Nanobody substitutions against the RelE toxin

How can a nanobody grip a surface made largely of loops, where acidic and basic side chains mingle with hydrophobic ones? That is the problem posed by this site on RelE, an addiction module toxin from Fusobacterium. All structures and outcomes here are computed, and none has been checked by experiment.

Target sequence: MEIRYKNKRIRDICENEKKAIKKYNKIIAEKLIFSIEFLKNSKSLKDVADYNNFRLHELKYERKGQFAIDLGKTTGYRLIIEPVTVNKENEIISYESINIVEIMEVSNHYE

Starting nanobody: EVQLVESGGGLVQPGGSLRLSCAASGFTFDPDYYIGWVRRAPGKGEELVARIYIYDSETSYADSVKGRFTISADISKNTAYLQMNSLRVEDTAVYYCAKLARLPGSNQYLVQYWGQGTLVTVSS

A model of the two together, with the target as the first chain:
């Protein structure tokens, strides 16, 4: 599916393993790059929701409408994504109809 | 296992009433959740007929059901309800309970969990 980035900094980190290693470490960077390639190769957000290791879940409060996926079981890091819709007419959206996500940040603190 | 199980559907004459229930298991209703009722009529697409934001009980209804249908939720019973009054033949559909996520900056709702559906038939 299509990947968009909130800003240039997060795009550089997500698209360049060496920059991700420098920012975090090799373990986090490998999980991050895997997650980005998984997203790129997914047909829709349904594939992400079905992948148990990601534990896709909606965030609460000020981050409501954003979702988190795990960057490894024990790292405490998460990739924060926001579903994007092109057609605003449909009031009900399924995971299968979400083929665009925006990468918001990589975080070790979230709700 | 996450489940939403609807009940209360059936056959009713025009002008009648039904009350649908939706019991959640595998997760607990949270004040920050949206719960909704979606219906599918034969040969038609999906229609979000009612939704509620649990925290403040803010509700919204499709124009086709305003004044006739009332959505509610009871956190203590982990259950949502749809009271359907003054039923019409056009209300015949399978009714699904849904846990919704509101997409930012829009009135679009992503269905995170679907119920199994309950059939409502309005016929004389």
């Amino acid at each position: 599916m299509e990947i968009r980035y909130k800003n240039k900094r997060i795009r550089d980190i997500c698209e360049n393993e060496k920059k991700a290693i420098k920012k975090y470490n090799k373990i986090i960077a490998e999980k991050l790059i895997f997650s980005i390639e998984f997203l790129k190769n997914s047909k829709s957000l349904k594939d992400v929701a079905d992948y148990n290791n990601f534990r896709l879940h909606e965030l609460k409060y000020e981050r409501k409408g954003q979702f988190a996926i795990d960057l490894g079981k024990t790292t405490g890091y998460r990739l924060i994504i926001e579903p994007v819709t092109v057609n605003k007419e449909n009031e009900i959206i399924s995971y299968e109809s979400i083929n665009i996500v925006e990468i918001m940040e990589v975080s070790n603190h979230y709700e | 296992e996450v489940q939403l199980v609807e009940s209360g559907g059936g056959l009713v004459q025009p002008g009648g009433s039904l009350r649908l229930s939706c019991a959640a298991s595998g997760f607990t209703f949270d004040p920050d959740y949206y719960i909704g009722w979606v219906r599918r009529a034969p040969g038609k697409g999906e229609e979000l007929v009612a939704r509620i934001y649990i925290y403040d009980s803010e509700t919204s209804y499709a124009d086709s059901v305003k004044g006739r249908f009332t959505i509610s939720a009871d956190i203590s019973k982990n259950t949502a309800y749809l009271q359907m009054n003054s039923l019409r033949v056009e209300d015949t559909a399978v009714y699904y309970c849904a846990k919704l996520a509101r997409l930012p900056g829009s009135n679009q709702y992503l269905v995170q969990y679907w119920g199994q559906g309950t059939l409502v038939t309005v016929s004389s």

Numbering runs sequentially along each chain and follows no antibody scheme. Every substitution is in the binder, and each design is compared with the incumbent, the best design so far.

What happens with Y55G in CDR2 and Q108L in CDR3? Predicted affinity falls sharply. The binder's Gln108 hydrogen-bonds to the target's Thr85 and the backbone of Asn87 and Asn90, whereas leucine can only rest against Thr85 and Glu91. Position 55 has no stable contact in either form, so the lost hydrogen bonds are the likelier cause. The starting design remains the incumbent.

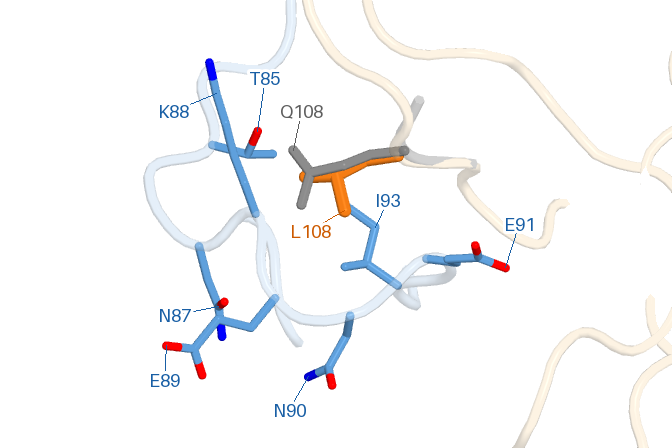
Q108L, with the old side chain gray, the new one orange and target residues, including Thr85, Asn87 and Asn90, blue. These views use one predicted model apiece and draw its polar contacts as dashes; a bond that most other predictions lack is treated as absent in the text.

How does A101S in CDR3 fare? It is expected to give a weaker binder and is dropped. Alanine lies against the target's Glu58, and serine forms a hydrogen bond to it. That bond may not repay the cost of stripping water from the hydroxyl and the carboxylate.

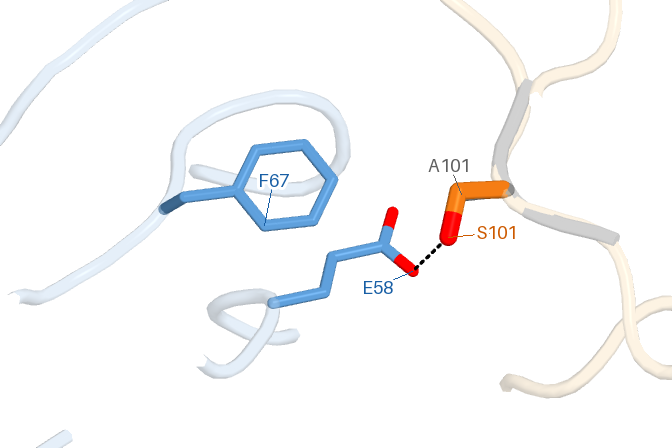
A101S beside target residues Glu58 and Phe67.

What does R102F do at the next position? Predicted affinity rises, and this design becomes the incumbent. Arginine only grazes the target's Glu58 and Gly65, while phenylalanine packs against Lys64. A ring plausibly suits the lysine's hydrocarbon stem better than another positive charge nearby. Neighboring contacts shift too: the binder's Pro104 leaves Gly65 and Glu82 for Lys64, and its Ser106 reaches the target's Thr85 and Lys88.

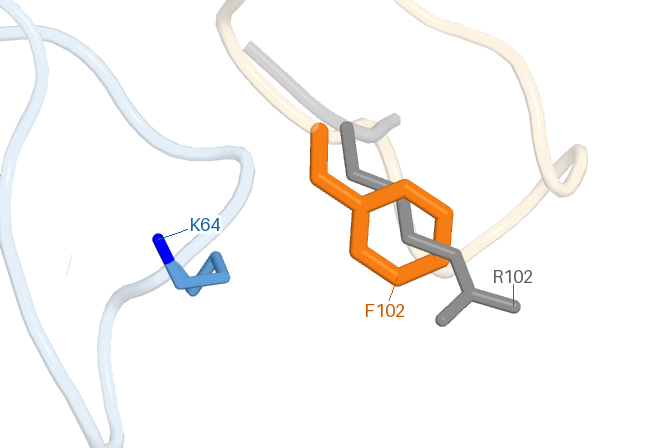
R102F with the target's Lys64.

What follows from Y109G in CDR3? By the model, the design is far less likely to bind, and it is set aside. The binder's Tyr109 pairs its backbone with that of the target's Glu91 and Ile93; with glycine, no reliable binding arrangement emerges. Glycine has the same backbone groups, so its flexibility may be what undermines the pairing.

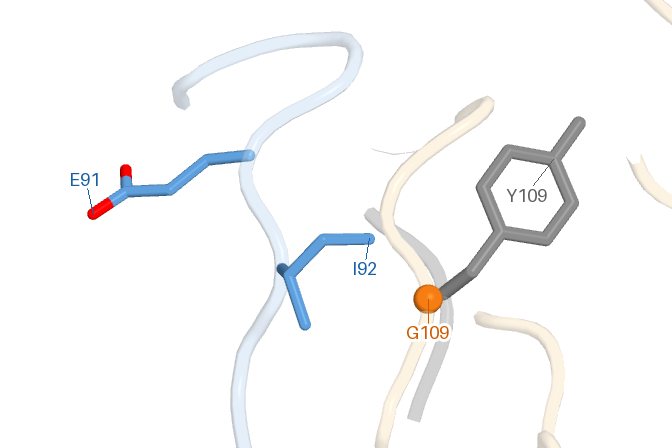
Y109G with target residues Glu91 and Ile92.

How does Y34W in CDR1 compare? Predicted affinity decreases, so tyrosine stays. Tyrosine leans on the target's Lys64, but tryptophan finds no lasting contact, and the binder's Asp32 loses its hold on the target's Tyr61. The larger ring may displace this part of CDR1.

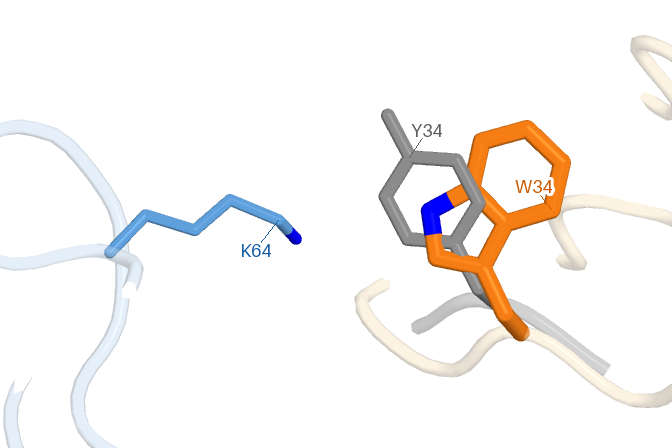
Y34W and the target's Lys64.

What comes of pairing D30E in CDR1 with Y109F? Predicted affinity is essentially unchanged, and the incumbent stands. Either acid at position 30 forms a salt bridge with the target's Lys60, and phenylalanine preserves the backbone bonds to Glu91 and Ile93. A new salt bridge from the binder's Arg51 to Glu91 brings no evident net gain.

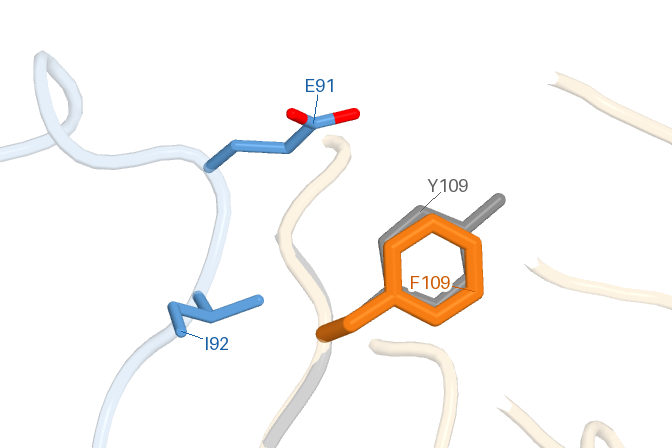
Y109F beside target residues Glu91 and Ile92.

What is the effect of G105S and Q112I, both in CDR3? They are predicted to boost binding, and both join the incumbent. Glutamine only brushes the target's Glu58 and Tyr95, whereas isoleucine settles against Phe67 and Tyr95. Position 105 makes marginal contact either way. Hydrophobic packing on the two rings is the likelier explanation, though neither substitution is tested alone.

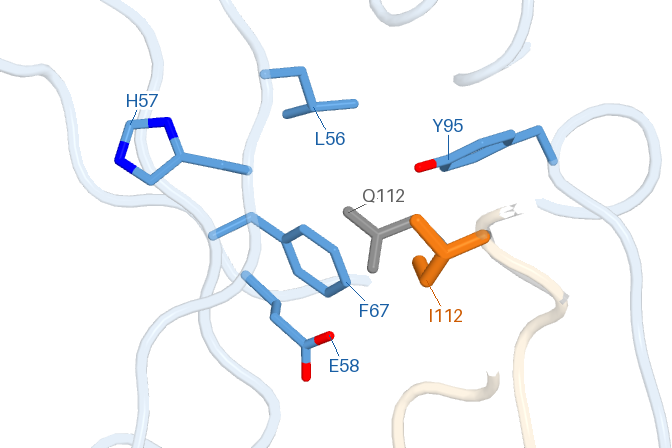
Q112I with target residues including Glu58, Phe67 and Tyr95.

Where do S105G and Q108L lead together? Predicted affinity falls, and neither is kept. Leucine touches the target's Glu91 and Ile93 but cannot replace glutamine's hydrogen bonds to Thr85, Asn87 and Asn90. The return to glycine at position 105 gives up only faint contacts, which again suggests that the amide is the greater loss.

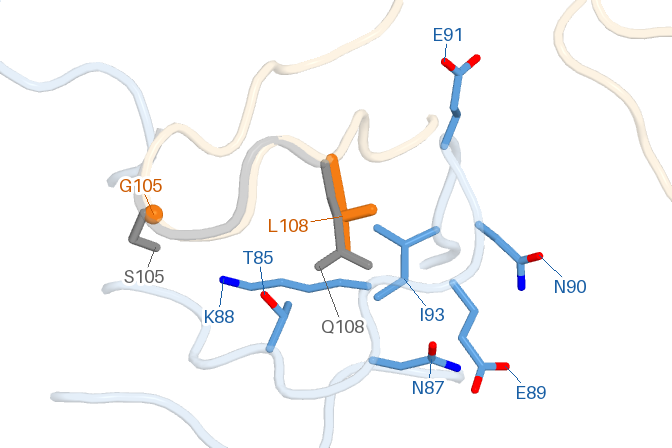
Q108L and S105G with target residues including Thr85, Lys88 and Glu91.

How does the combination of Y55D and Y109F fare? It is expected to be a stronger binder and becomes the incumbent. The contacts do not explain why: position 55 still has no stable partner, and the binder's Phe109 makes the same backbone bonds to the target's Glu91 and Ile93 as tyrosine. Neither substitution can take sole credit.

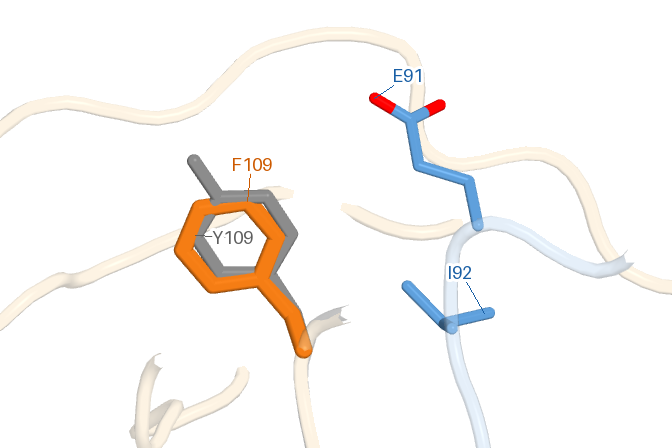
Y109F with the target's Glu91 and Ile92.

What do L103T and S106Y do in CDR3? They are predicted to diminish binding greatly and are discarded. Threonine loses leucine's contact with the target's Gly65, while tyrosine lies against Thr85 as well as Lys88, which serine already touches. Either the lost packing or the added bulk could be responsible.

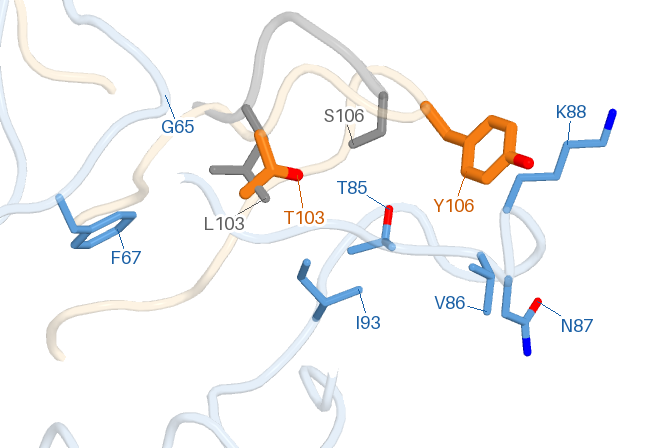
S106Y and L103T with target residues including Gly65, Thr85 and Lys88.

What about S106W with L110V? Predicted affinity decreases, leaving the incumbent in place. The binder's Leu110 nestles among the target's Phe67, Ile93, Ser94, Tyr95 and Ile98, and the shorter valine no longer reaches Phe67 or Ser94. Tryptophan adds contacts with the target's Val84 and Thr85, but the binder's Gln108 loses its packing. An underfilled hydrophobic patch and crowding near Gln108 may both contribute.

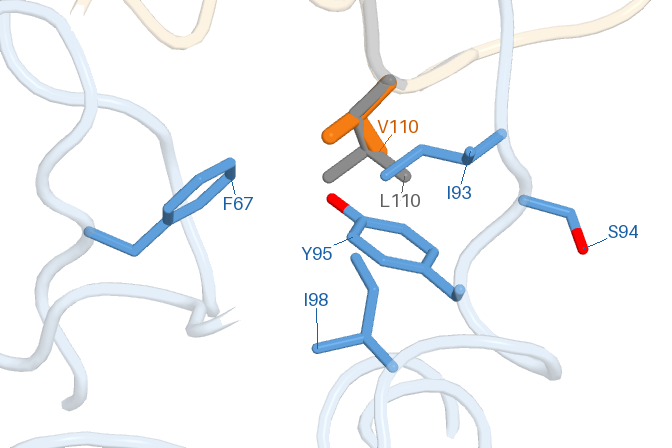
L110V among target residues Phe67, Ile93, Ser94, Tyr95 and Ile98.

How does A101R change the picture? The design is expected to be a much weaker binder, so alanine stays. In the incumbent, alanine just skims the target's Glu58 and Phe67. Arginine presses against Glu58 and hydrogen-bonds to the backbone of Leu59, but brings its positive charge close to Lys64, and the binder's Asp32 loses hydrogen bonds to the target's Tyr61 and Lys64. Repulsion and crowding probably outweigh the new contacts.

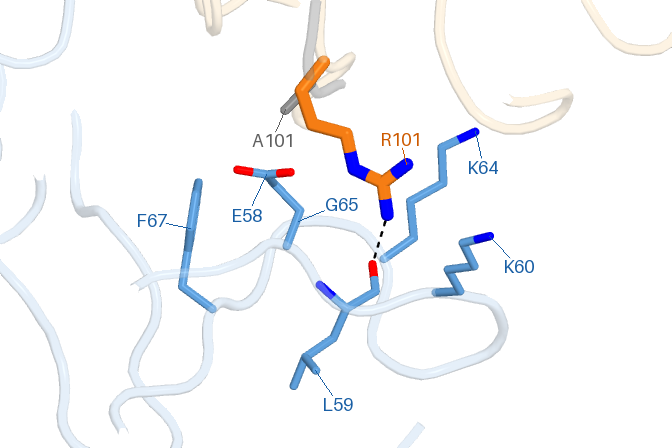
A101R with target residues including Glu58, Leu59 and Lys64.

What results from D32W in CDR1 with F109S? Predicted affinity falls steeply, and the incumbent holds. Aspartate forms a salt bridge with the target's Lys64 and a hydrogen bond to the backbone of Tyr61. Tryptophan instead meets the target's His57, Lys60, Tyr110 and Glu111 in an altered pose, and the binder's Asp30 and Lys99 lose their salt bridges, although its Asp55 gains one. Serine keeps the backbone pairing at position 109, which points toward D32W without excluding a cost from losing the ring.

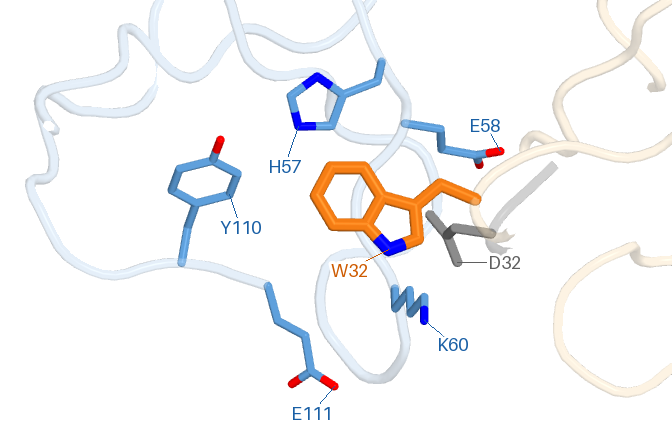
D32W, with the old binder laid onto the new pose, near target residues including His57, Lys60 and Tyr110.

How do Y53M in CDR2 and A101N perform? By the model, this design is much less likely to bind, and it is dropped. Methionine loses tyrosine's light touch on the target's Tyr61 and Lys64. Asparagine contacts Glu58 and hydrogen-bonds to Lys64, but that lysine loses its salt bridge with the binder's Asp32 and its packing with Phe102. The new bond may come at the expense of better interactions.

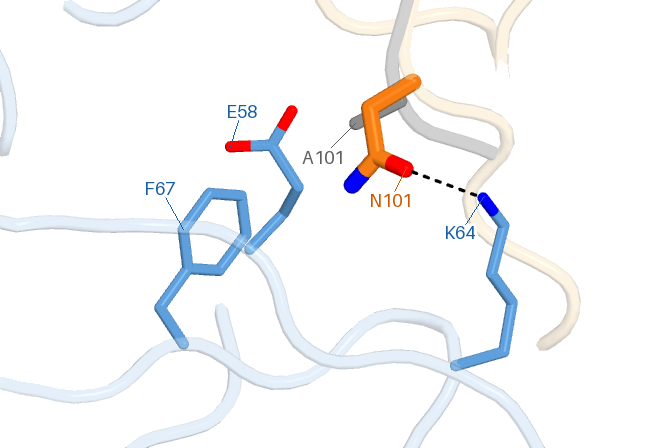
A101N beside target residues Glu58, Lys64 and Phe67.

What happens when Y53Q accompanies K99N in CDR3? Predicted affinity decreases greatly, and neither is adopted. Glutamine remains at the fringe of the target's Lys64, while the short, neutral asparagine cannot reproduce lysine's salt bridge to Glu58. The binder's Asp32 also loses its bonds to the target's Tyr61 and Lys64. Broken charge pairing is a likely cause, though removing the tyrosine may matter too.

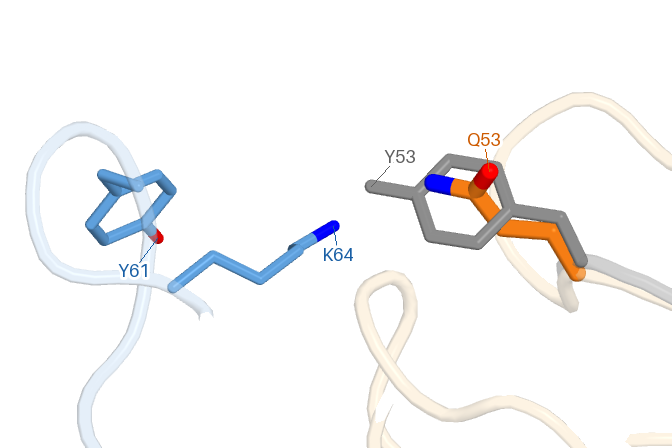
Y53Q with target residues Tyr61 and Lys64.

What is the outcome of Q108L with V111W in CDR3? The pair is predicted to diminish binding severely and is not carried forward. Tryptophan keeps valine's backbone pairing with the target's Ile93, extends it to Tyr95 and packs along Ile92 to Ser94. However, leucine again forfeits glutamine's hydrogen bonds, and the binder's Asp32 loses its own to the target's Tyr61 and Lys64. The added contact apparently cannot make up for these losses.

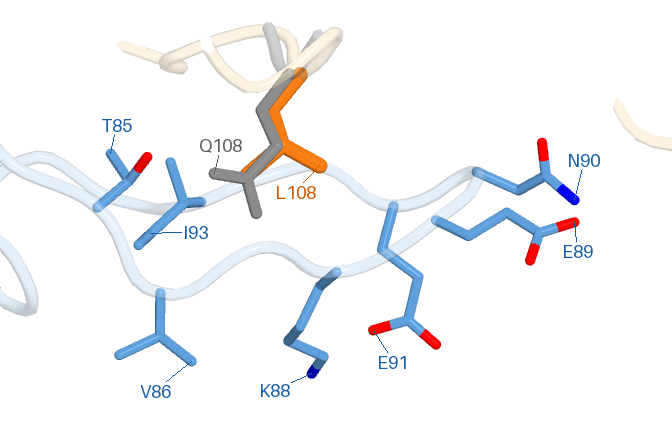
Q108L with target residues including Thr85, Lys88 and Glu91.

The best design overall carries Y55D, R102F, G105S, Y109F and Q112I. Its interface is modelled with confidence, and it is expected to be a far stronger binder than the start.

Final sequence: EVQLVESGGGLVQPGGSLRLSCAASGFTFDPDYYIGWVRRAPGKGEELVARIYIDDSETSYADSVKGRFTISADISKNTAYLQMNSLRVEDTAVYYCAKLAFLPSSNQFLVIYWGQGTLVTVSS

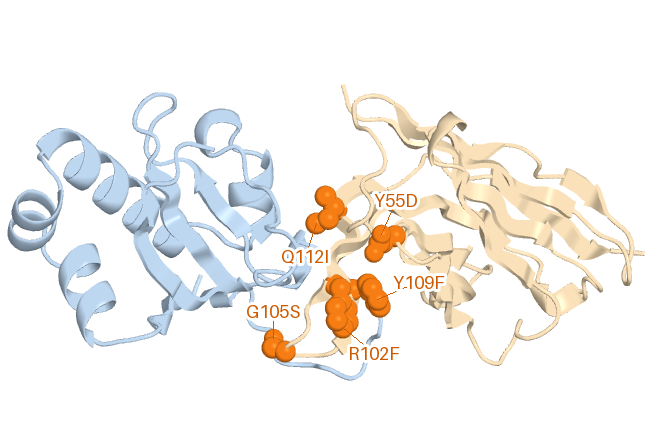
The final complex, with the target pale blue, the binder pale orange and side chains that differ from the start as orange spheres.

The predictions favor a binder whose CDR3 pairs its backbone with the target's Glu91 and Ile93 through positions 109 and 111, with an aromatic residue at 109. The binder's Gln108 supplies an amide for the target loop from Thr85 to Asn90, and its hydrophobic Leu110 and Ile112 cover the target's Phe67 and Tyr95. Framework residues Val38 and Leu48 add packing against the target's Ile92.

On the charged side of the site, the predictions favor an acid at binder position 30 for the target's Lys60, aspartate at 32 and phenylalanine at 102 for Lys64, and lysine at 99 for Glu58, along with tyrosine at 34 and a small, nonpolar alanine at 101. They disfavor glycine at 109, tryptophan at 34 and polar or bulky residues at 101. On the less certain evidence of paired substitutions, they also disfavor leucine at 108, large rings at 106, a shorter side chain at 110 and replacing the binder's Tyr53, as well as new contacts gained at the cost of the bonds around its Asp32.